# Reading a minibinder interface, one side chain at a time

How do you grip a surface that is greasy and charged at once? Our target, a bacterial nucleotide pyrophosphohydrolase, sets aromatic rings and aliphatic side chains among arginines and acidic residues. A partner must cover the nonpolar parts without stranding the polar groups beside them.

Here is the target: MSSLADLMERAKTIRALYAADEARRFGRSWTVEEVALGFVGDVGDLAKLVQSKAGVRHHNHVDEAIAHELADCLWSVLVLADAYGVDLEASFTQTMTSLETHLQRSAAGADIQD

And here is the starting design, a 91-residue minibinder: DDEDDEEEDEIIDELLEILKDMSDPIAKILRRLLRALRAANPEDKPQVLKLIRNAIKVMKLQYGYDADDDDGEDDEIAELFRPLRELLRRN

Here is the predicted structure of the unmutated complex.
């Protein structure tokens, strides 16, 4: 069973391999800002695949591409979290708890306020 | 061959001149990417161009770019789009 911490360590290893390759090819590794630009691209690619899935009848290649692109997006989130020293599991948990509370209060408030 | 490289370098030089005194964080990122593009082997240039294309998407979101946006406050950013578009068109 892989924890979020295990996935984080795997992502950091791959990032280090990318950085070495980038230094060989480009004379430097990409900055955190440039990694974030790559993530923007990955999100765009995922959105295109979701649109293709809505229009595609029966193609296993689209399903594999979606899974691959979801993994790429997760990799970017993990690398960015590491770069900024974010405890991602704690931040996710706090955000979900806060959203749940707000959404439950909003529903209760709508019943009260007419 | 050599003429295509010179034209790309001229576009990169134009962009770097526009960027040289800009303090906006995206300007620093674009300067680094343009230098990487110039230095890259031809087979590696597409990866750099992809990052530049993504930077343009972010710029459009940050500054609300449209075809008629020529107001004074964003003039320096607006000046980037023509040569950036030309740079991407070549690829």
């Amino acid at each position: 069973m892989s924890s979020l911490a295990d996935l984080m360590e795997r992502a950091k290893t791959i990032r280090a391999l990318y950085a070495a390759d980038e230094a060989r090819r480009f004379g430097r590794s990409w900055t955190v800002e440039e990694v974030a630009l790559g993530f923007v691209g990955d999100v765009g690619d995922l959105a295109k695949l979701v649109q293709s899935k809505a229009g595609v009848r029966h193609h296993n290649h689209v399903d594999e591409a979606i899974a691959h692109e979801l993994a790429d997006c997760l990799w970017s989130v993990l690398v960015l979290a590491d770069a900024y020293g974010v405890d991602l599991e704690a931040s996710f948990t706090q955000t979900m708890t806060s959203l749940e509370t707000h959404l439950q209060r909003s529903a209760a408030g709508a019943d009260i306020q007419d | 061959d050599d003429e295509d490289d010179e034209e790309e370098d001229e576009i990169i030089d134009e962009l770097l001149e526009i960027l040289k005194d800009m303090s906006d964080p995206i300007a620093k990122i674009l300067r680094r990417l343009l230098r990487a593009l110039r230095a890259a082997n031809p087979e590696d240039k597409p990866q750099v161009l992809k990052l530049i294309r993504n930077a343009i998407k972010v710029m459009k979101l940050q500054y609300g770019y449209d075809a008629d946006d020529d107001d004074g406050e964003d003039d320096e950013i607006a000046e980037l789009f023509r040569p950036l578009r030309e740079l991407l068109r070549r690829n």

The site includes the target's helical residues Arg25, Phe26, Glu33, Glu34, Leu37, Val40 and Asp45, along with Arg28, Trp30 and Thr31 in a loop. The binder faces it with helices 2 and 3 and the loop between them.

All the structures and binding effects we discuss are computer predictions, not laboratory measurements. Each mutant carries one substitution in the binder and is compared with the parent sequence, meaning the best design up to that point.

## 1. L51A

We begin in the binder's helix 3, where Leu51 lies against the target's Trp30 and Leu37, and shorten it to alanine. This mutant is expected to be a much weaker binder. The model cannot place it on the target with any confidence. A methyl group probably cannot fill the hydrophobic space that leucine occupies.

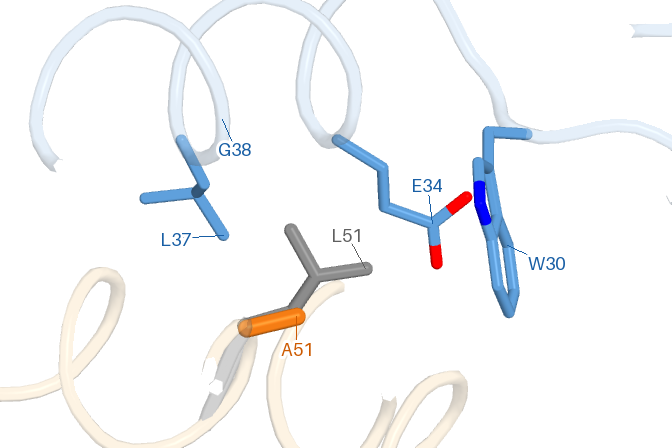
L51A laid onto the parent's pose near target Trp30, Glu34, Leu37 and Gly38, with the old side chain gray, the new one orange and target residues blue. Here and below, any dashes link polar atoms that lie close in one sampled model; a bond that most other predictions lack is treated as absent in the text.

## 2. D44L

Asp44, in the same helix, touches the target's Arg25 and Phe26 and forms a salt bridge with the arginine. Making it leucine is strongly disfavored by the calculation. Again no reliable pose emerges. Leucine might suit an aromatic neighbor, but it cannot pair with a positive charge, and that pairing seems important.

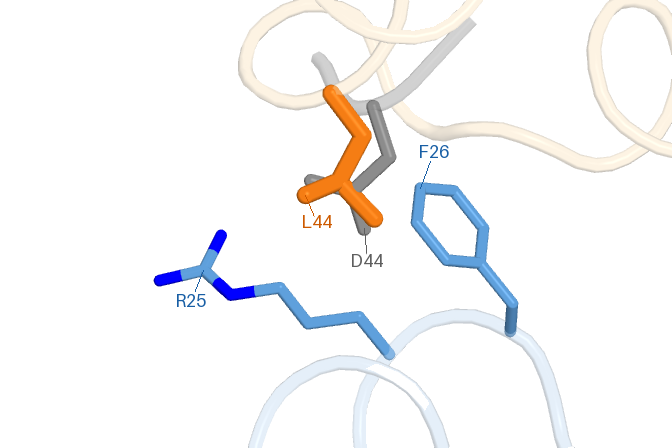
D44L beside the target's Arg25 and Phe26.

## 3. I29T

Over in helix 2, the binder's Ile29 rests against the target's Glu33. Threonine in its place is expected to help, and this mutant becomes the parent sequence. Thr29 only grazes the target's Glu33, Glu34 and Leu37, so no new close contact explains the gain. Perhaps a smaller, more polar side chain sits more comfortably beside carboxylates.

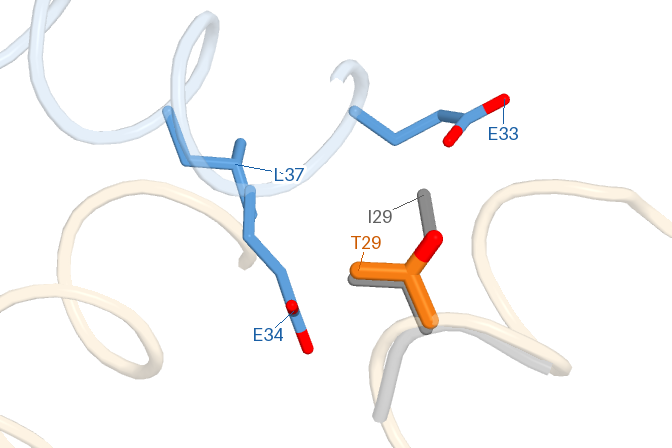
I29T with target residues Glu33, Glu34 and Leu37.

## 4. L51P

Now proline replaces the binder's Leu51, the residue that spans target Trp30 and Leu37. The calculation disfavors this by a wide margin. Pro51 just brushes Leu37, and the salt bridge from binder Lys50 to target Asp45 disappears. Like alanine, proline lacks leucine's reach, and it may also distort the helix because it has no backbone amide hydrogen.

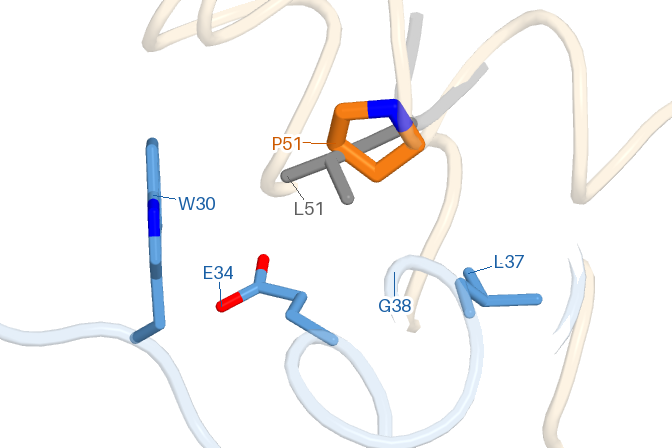
L51P amid the target's Trp30, Glu34, Leu37 and Gly38.

## 5. A36D

Ala36, in binder helix 2, sits against the target's Trp30. With aspartate there, the mutant is expected to be a weaker binder.

Yet the contacts look attractive. Asp36 makes a salt bridge with target Arg28 and a hydrogen bond to Trp30, while binder Arg32 gains a hydrogen bond to target Thr31. However, the nonpolar contact with Trp30 goes, and Arg32 comes close to the like-charged Arg28. The new bonds may not repay those costs, or that of stripping water from a carboxylate.

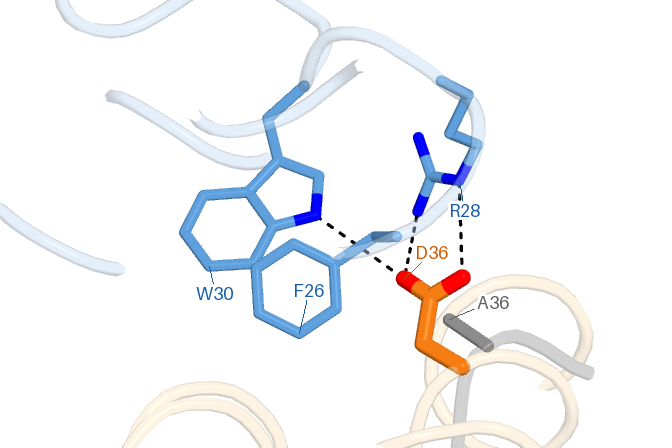
A36D next to the target's Phe26, Arg28 and Trp30.

## 6. N91H

The binder's C-terminal residue, Asn91, has no consistent contact with the target. Changing it to histidine is expected to make little difference, so we keep the parent sequence. His91 is equally uninvolved, which is presumably why.

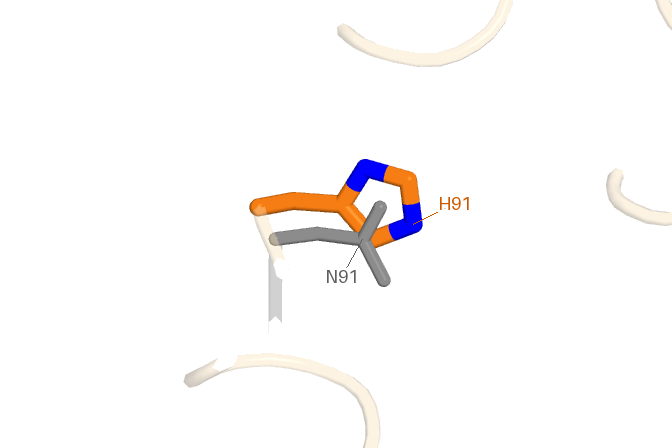
N91H, with no target residue close enough to draw.

## 7. R90L

Next door, at the end of binder helix 4, Arg90 also lacks a lasting target contact. The calculation rates leucine here about level with the parent sequence, which stays. Leu90 finds no partner either, so this charge appears to matter little to the interface.

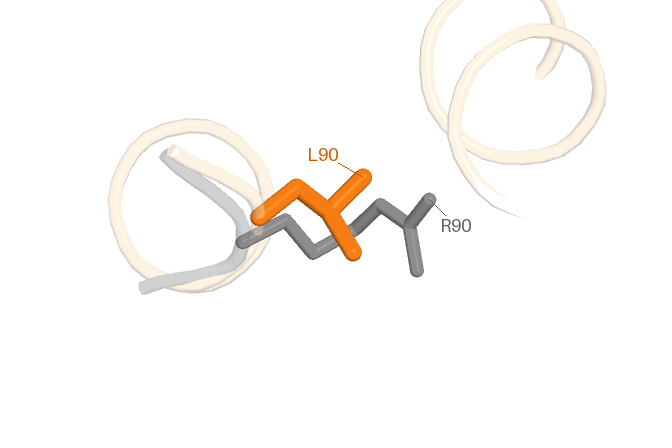
R90L, with no target residue near enough to show.

## 8. N54H

Back in helix 3, the binder's Asn54 touches target Leu37 and Val40 and hydrogen-bonds to the backbone of Leu37. Substituting histidine is expected to hurt. His54 keeps both neighbors and reaches target Gly41 as well, but the hydrogen bond is gone. Histidine can make such bonds, though its ring probably presents the donor in the wrong place.

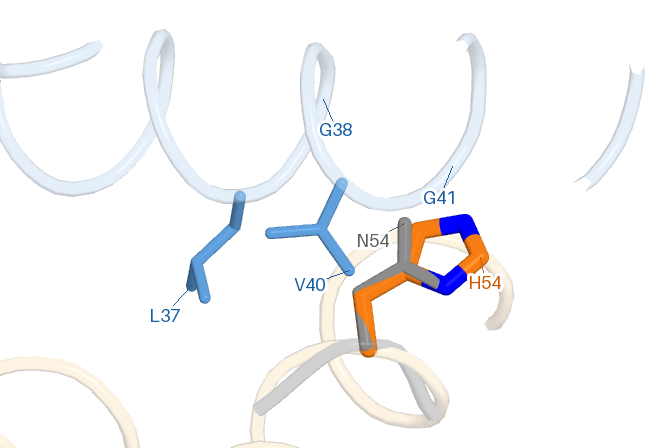
N54H facing target Leu37, Gly38, Val40 and Gly41.

## 9. T29L

The binder's Thr29 skims the target's Glu33, Glu34 and Leu37, and we enlarge it to leucine. The result is expected to be a far weaker binder.

Leu29 presses against those same residues, and binder Lys57 and Val58 now meet target Val40, but the salt bridge between binder Lys50 and target Asp45 is lost. Hydrophobic bulk beside the glutamates may shield them from water and shift the binder. That would fit threonine outperforming both isoleucine and leucine.

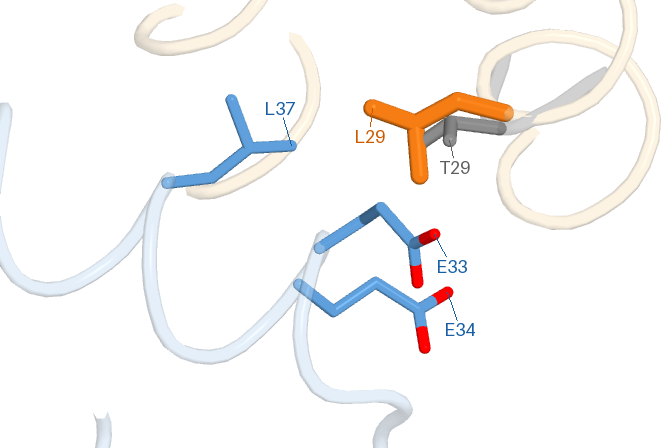
T29L alongside the target's Glu33, Glu34 and Leu37.

## 10. N54L

Here leucine replaces the binder's Asn54, which contacts target Val40 and bonds to the backbone of target Leu37. This mutant is disfavored by the calculation. Leu54 touches the target's Leu37, Val40 and Gly41, while binder Ala55 loses its contact with Leu37. Leucine resembles asparagine in shape but cannot hydrogen-bond through its side chain, so suspicion again falls on the missing bond.

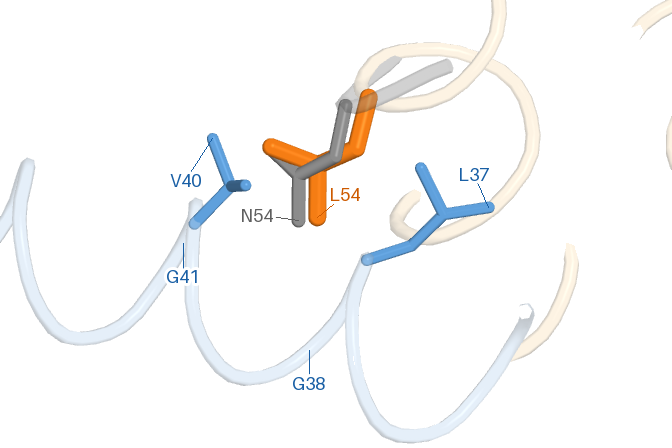
N54L near target Leu37, Gly38, Val40 and Gly41.

## 11. I56Y

Ile56 belongs to binder helix 3 but makes no steady contact with the target. Tyrosine here is expected neither to help nor to hurt appreciably, and the parent sequence stands. The larger ring does not engage the target either. Even on an interface helix, direction seems to matter more than proximity in sequence.

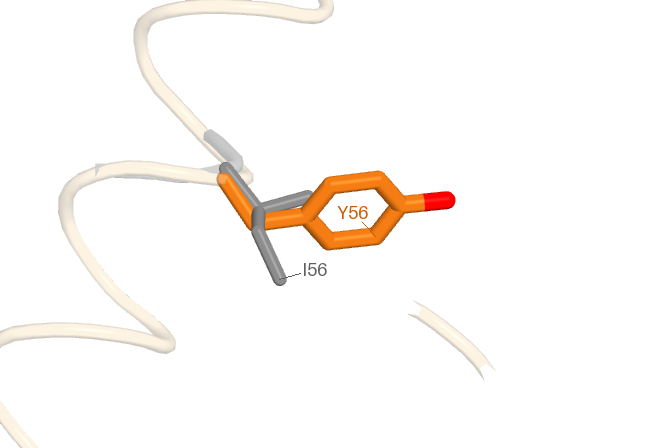
I56Y, with no target residue within drawing range.

## 12. D44P

We return to the binder's Asp44, which lies against target Phe26 and pairs with target Arg25, and put in proline. This is expected to hurt badly.

Pro44 still touches Phe26, and binder Glu43 takes over the salt bridge to Arg25. But binder Gln47 loses its hydrogen bond to Arg25, and binder Ala40 leaves Phe26. Taken with the leucine mutant, this suggests that the acid holds a local arrangement together, and that a neighboring charge is no substitute.

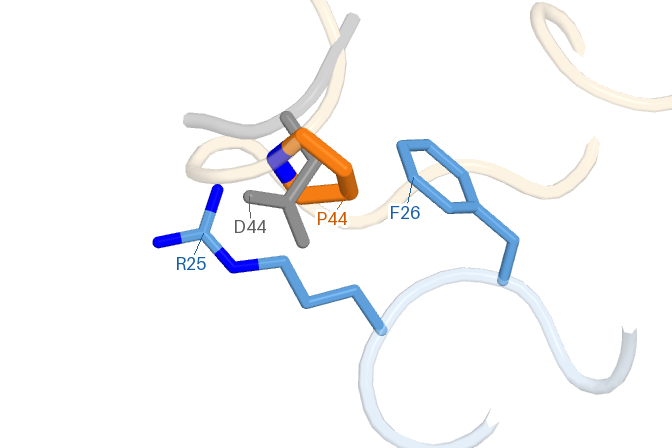
D44P with the target's Arg25 and Phe26.

## 13. L33A

In helix 2, the binder's Leu33 leans on the target's Glu34. Trimming it to alanine is heavily disfavored by the calculation. Ala33 makes only glancing contact with target Arg28 and Glu34, and binder Leu51 comes away from target Leu37. Leu33 may therefore both fill space at the interface and help position Leu51.

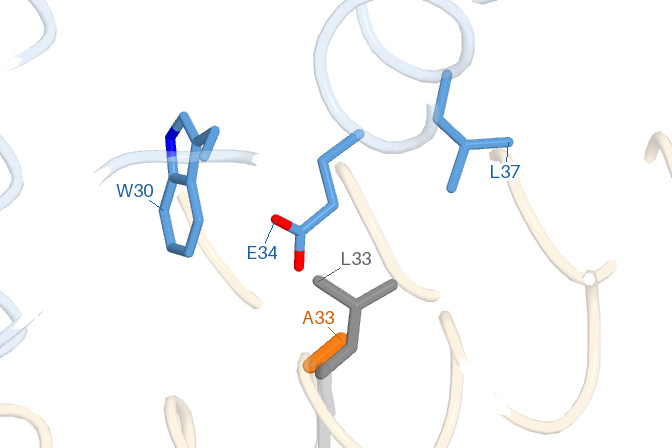
L33A near target Trp30, Glu34 and Leu37.

## 14. Q47W

Gln47, in binder helix 3, hydrogen-bonds to the target's Arg25 and touches Phe26. The tryptophan mutant is expected to be a much weaker binder. Trp47 meets the target's Trp30 but gives up both original partners. An aromatic contact apparently cannot make up for a slim amide that serves the arginine and the phenyl ring together.

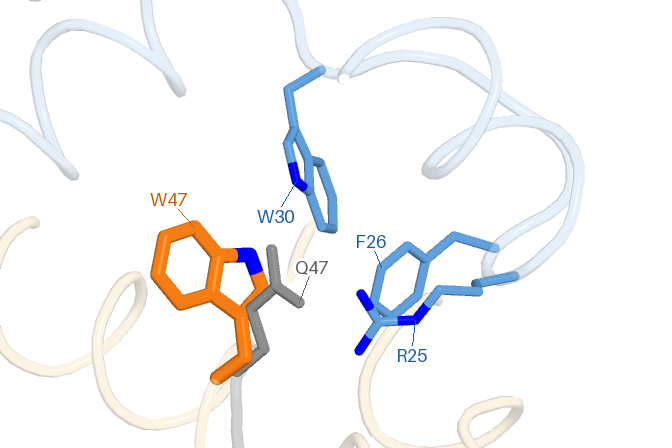
Q47W among the target's Arg25, Phe26 and Trp30.

## 15. A36T

This time the binder's Ala36, resting on target Trp30, becomes threonine. The mutant is expected to be a stronger binder, and it becomes the parent sequence, carrying I29T with it.

Thr36 keeps the Trp30 contact, adds target Phe26 and hydrogen-bonds to target Arg28. Binder Gln47 now reaches Trp30 too. Threonine offers a methyl for the rings and a hydroxyl for the arginine, which probably explains the contrast with aspartate. Binder Arg32 approaches Arg28 in both mutants, so that repulsion alone is unlikely to account for aspartate's result.

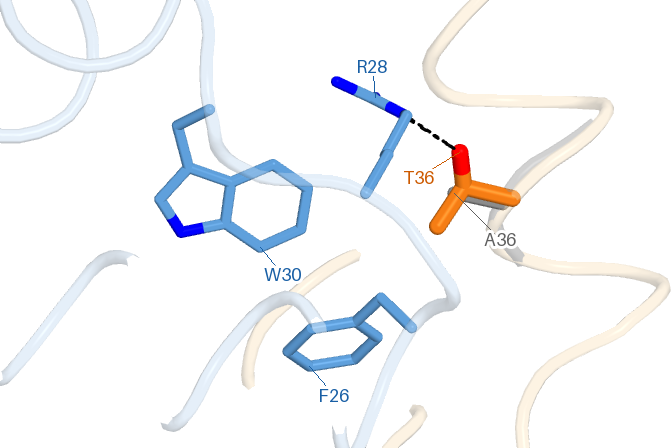
A36T beside target Phe26, Arg28 and Trp30.

## 16. V48Q

The binder's Val48, in helix 3, sits against the target's Phe26. Glutamine here is expected to hurt a great deal. Gln48 still touches Phe26, but binder Thr36 loses its contact with target Trp30. A longer, polar side chain likely fits this aromatic patch poorly and unsettles the packing around it.

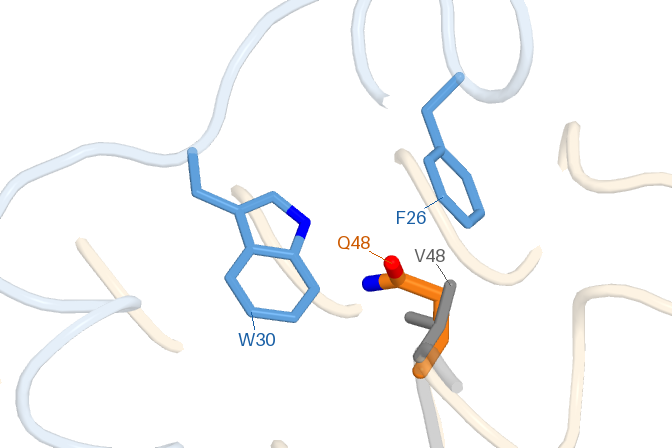
V48Q next to the target's Phe26 and Trp30.

## 17. N54G

Glycine now removes the side chain of binder Asn54, which touches target Val40 and bonds to target Leu37. We get what is expected to be a weaker binder.

Gly54 hardly reaches either residue. Binder Lys50 gains a salt bridge to target Asp42 and binder Ile26 meets target Leu37, but binder Ala55 and Arg32 lose touch with target Leu37 and Thr31, respectively. Glycine may loosen the helix, though the likelier lesson is what it shares with histidine and leucine here: no hydrogen bond to the target backbone.

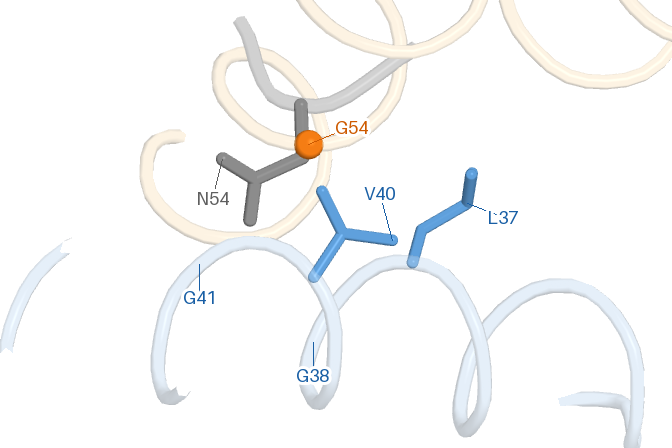
N54G opposite target Leu37, Gly38, Val40 and Gly41.

## 18. A40G

In the loop between binder helices 2 and 3, Ala40 touches the target's Phe26. The calculation disfavors glycine at this position. Gly40 has no persistent target contact. Even a lone methyl group seems useful against that ring, and a more flexible loop may add to the cost.

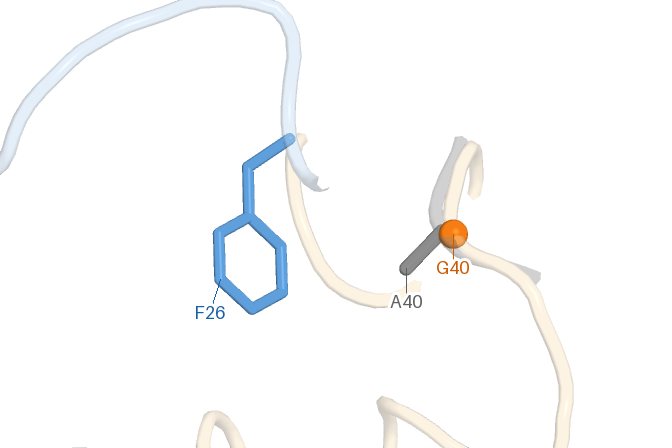
A40G near the target's Phe26.

## 19. R32W

The binder's Arg32, in helix 2, lies along target Arg28 and Thr31, placing like charges close together. Exchanging it for tryptophan is expected to hurt. Trp32 stays against Arg28 without the repulsion, but it loses Thr31, and binder Gln47 no longer touches target Trp30. The flexible arginine may simply follow this loop better than a rigid ring can.

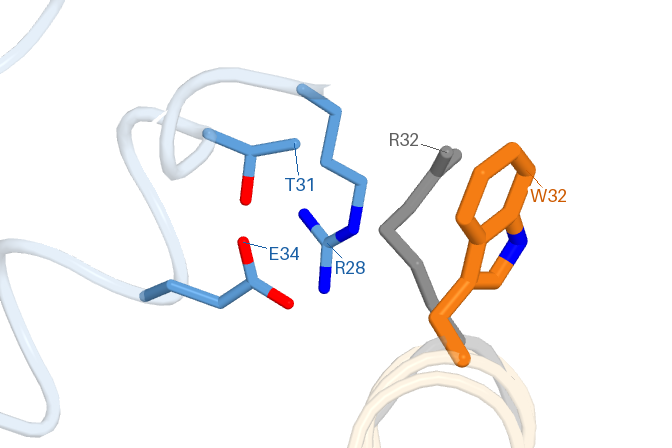
R32W with target Arg28, Thr31 and Glu34.

## What this target wants

The best design is the A36T mutant from step 15, which also carries I29T: DDEDDEEEDEIIDELLEILKDMSDPIAKTLRRLLRTLRAANPEDKPQVLKLIRNAIKVMKLQYGYDADDDDGEDDEIAELFRPLRELLRRN

It is expected to be a much stronger binder than the starting design, and its interface is predicted with confidence.

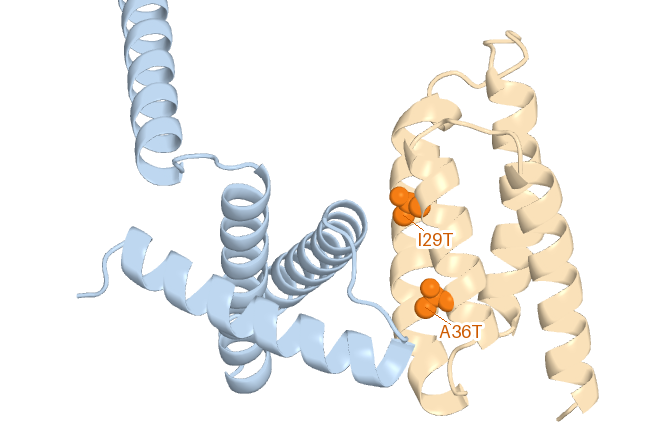
The final complex, with the target pale blue, the binder pale orange and the side chains that differ from the start as orange spheres.

The predictions favor a well-filled hydrophobic center. That means leucine at binder position 51 across target Trp30 and Leu37, leucine at 33 beside it, and compact nonpolar residues, Val48 and Ala40, against target Phe26.

Around that center they favor precisely placed polar groups. The binder's Asp44 and Gln47 engage target Arg25, and its Asn54 bonds to the backbone of target Leu37. Small, uncharged threonine suits binder position 36, between the aromatic rings and Arg28, and position 29, beside the target's glutamates. Arginine is preferred to tryptophan at binder position 32 despite the nearby positive charge, while positions 56, 90 and 91 tolerate the changes tried.

The calculations argue against shrinking the central leucines, putting proline at 44 or 51, placing an acid at 36 or hydrophobic bulk at 29, and trading a well-placed hydrogen bond for more packing. On this surface, they reward side chains that match both the shape and the polarity of their neighbors.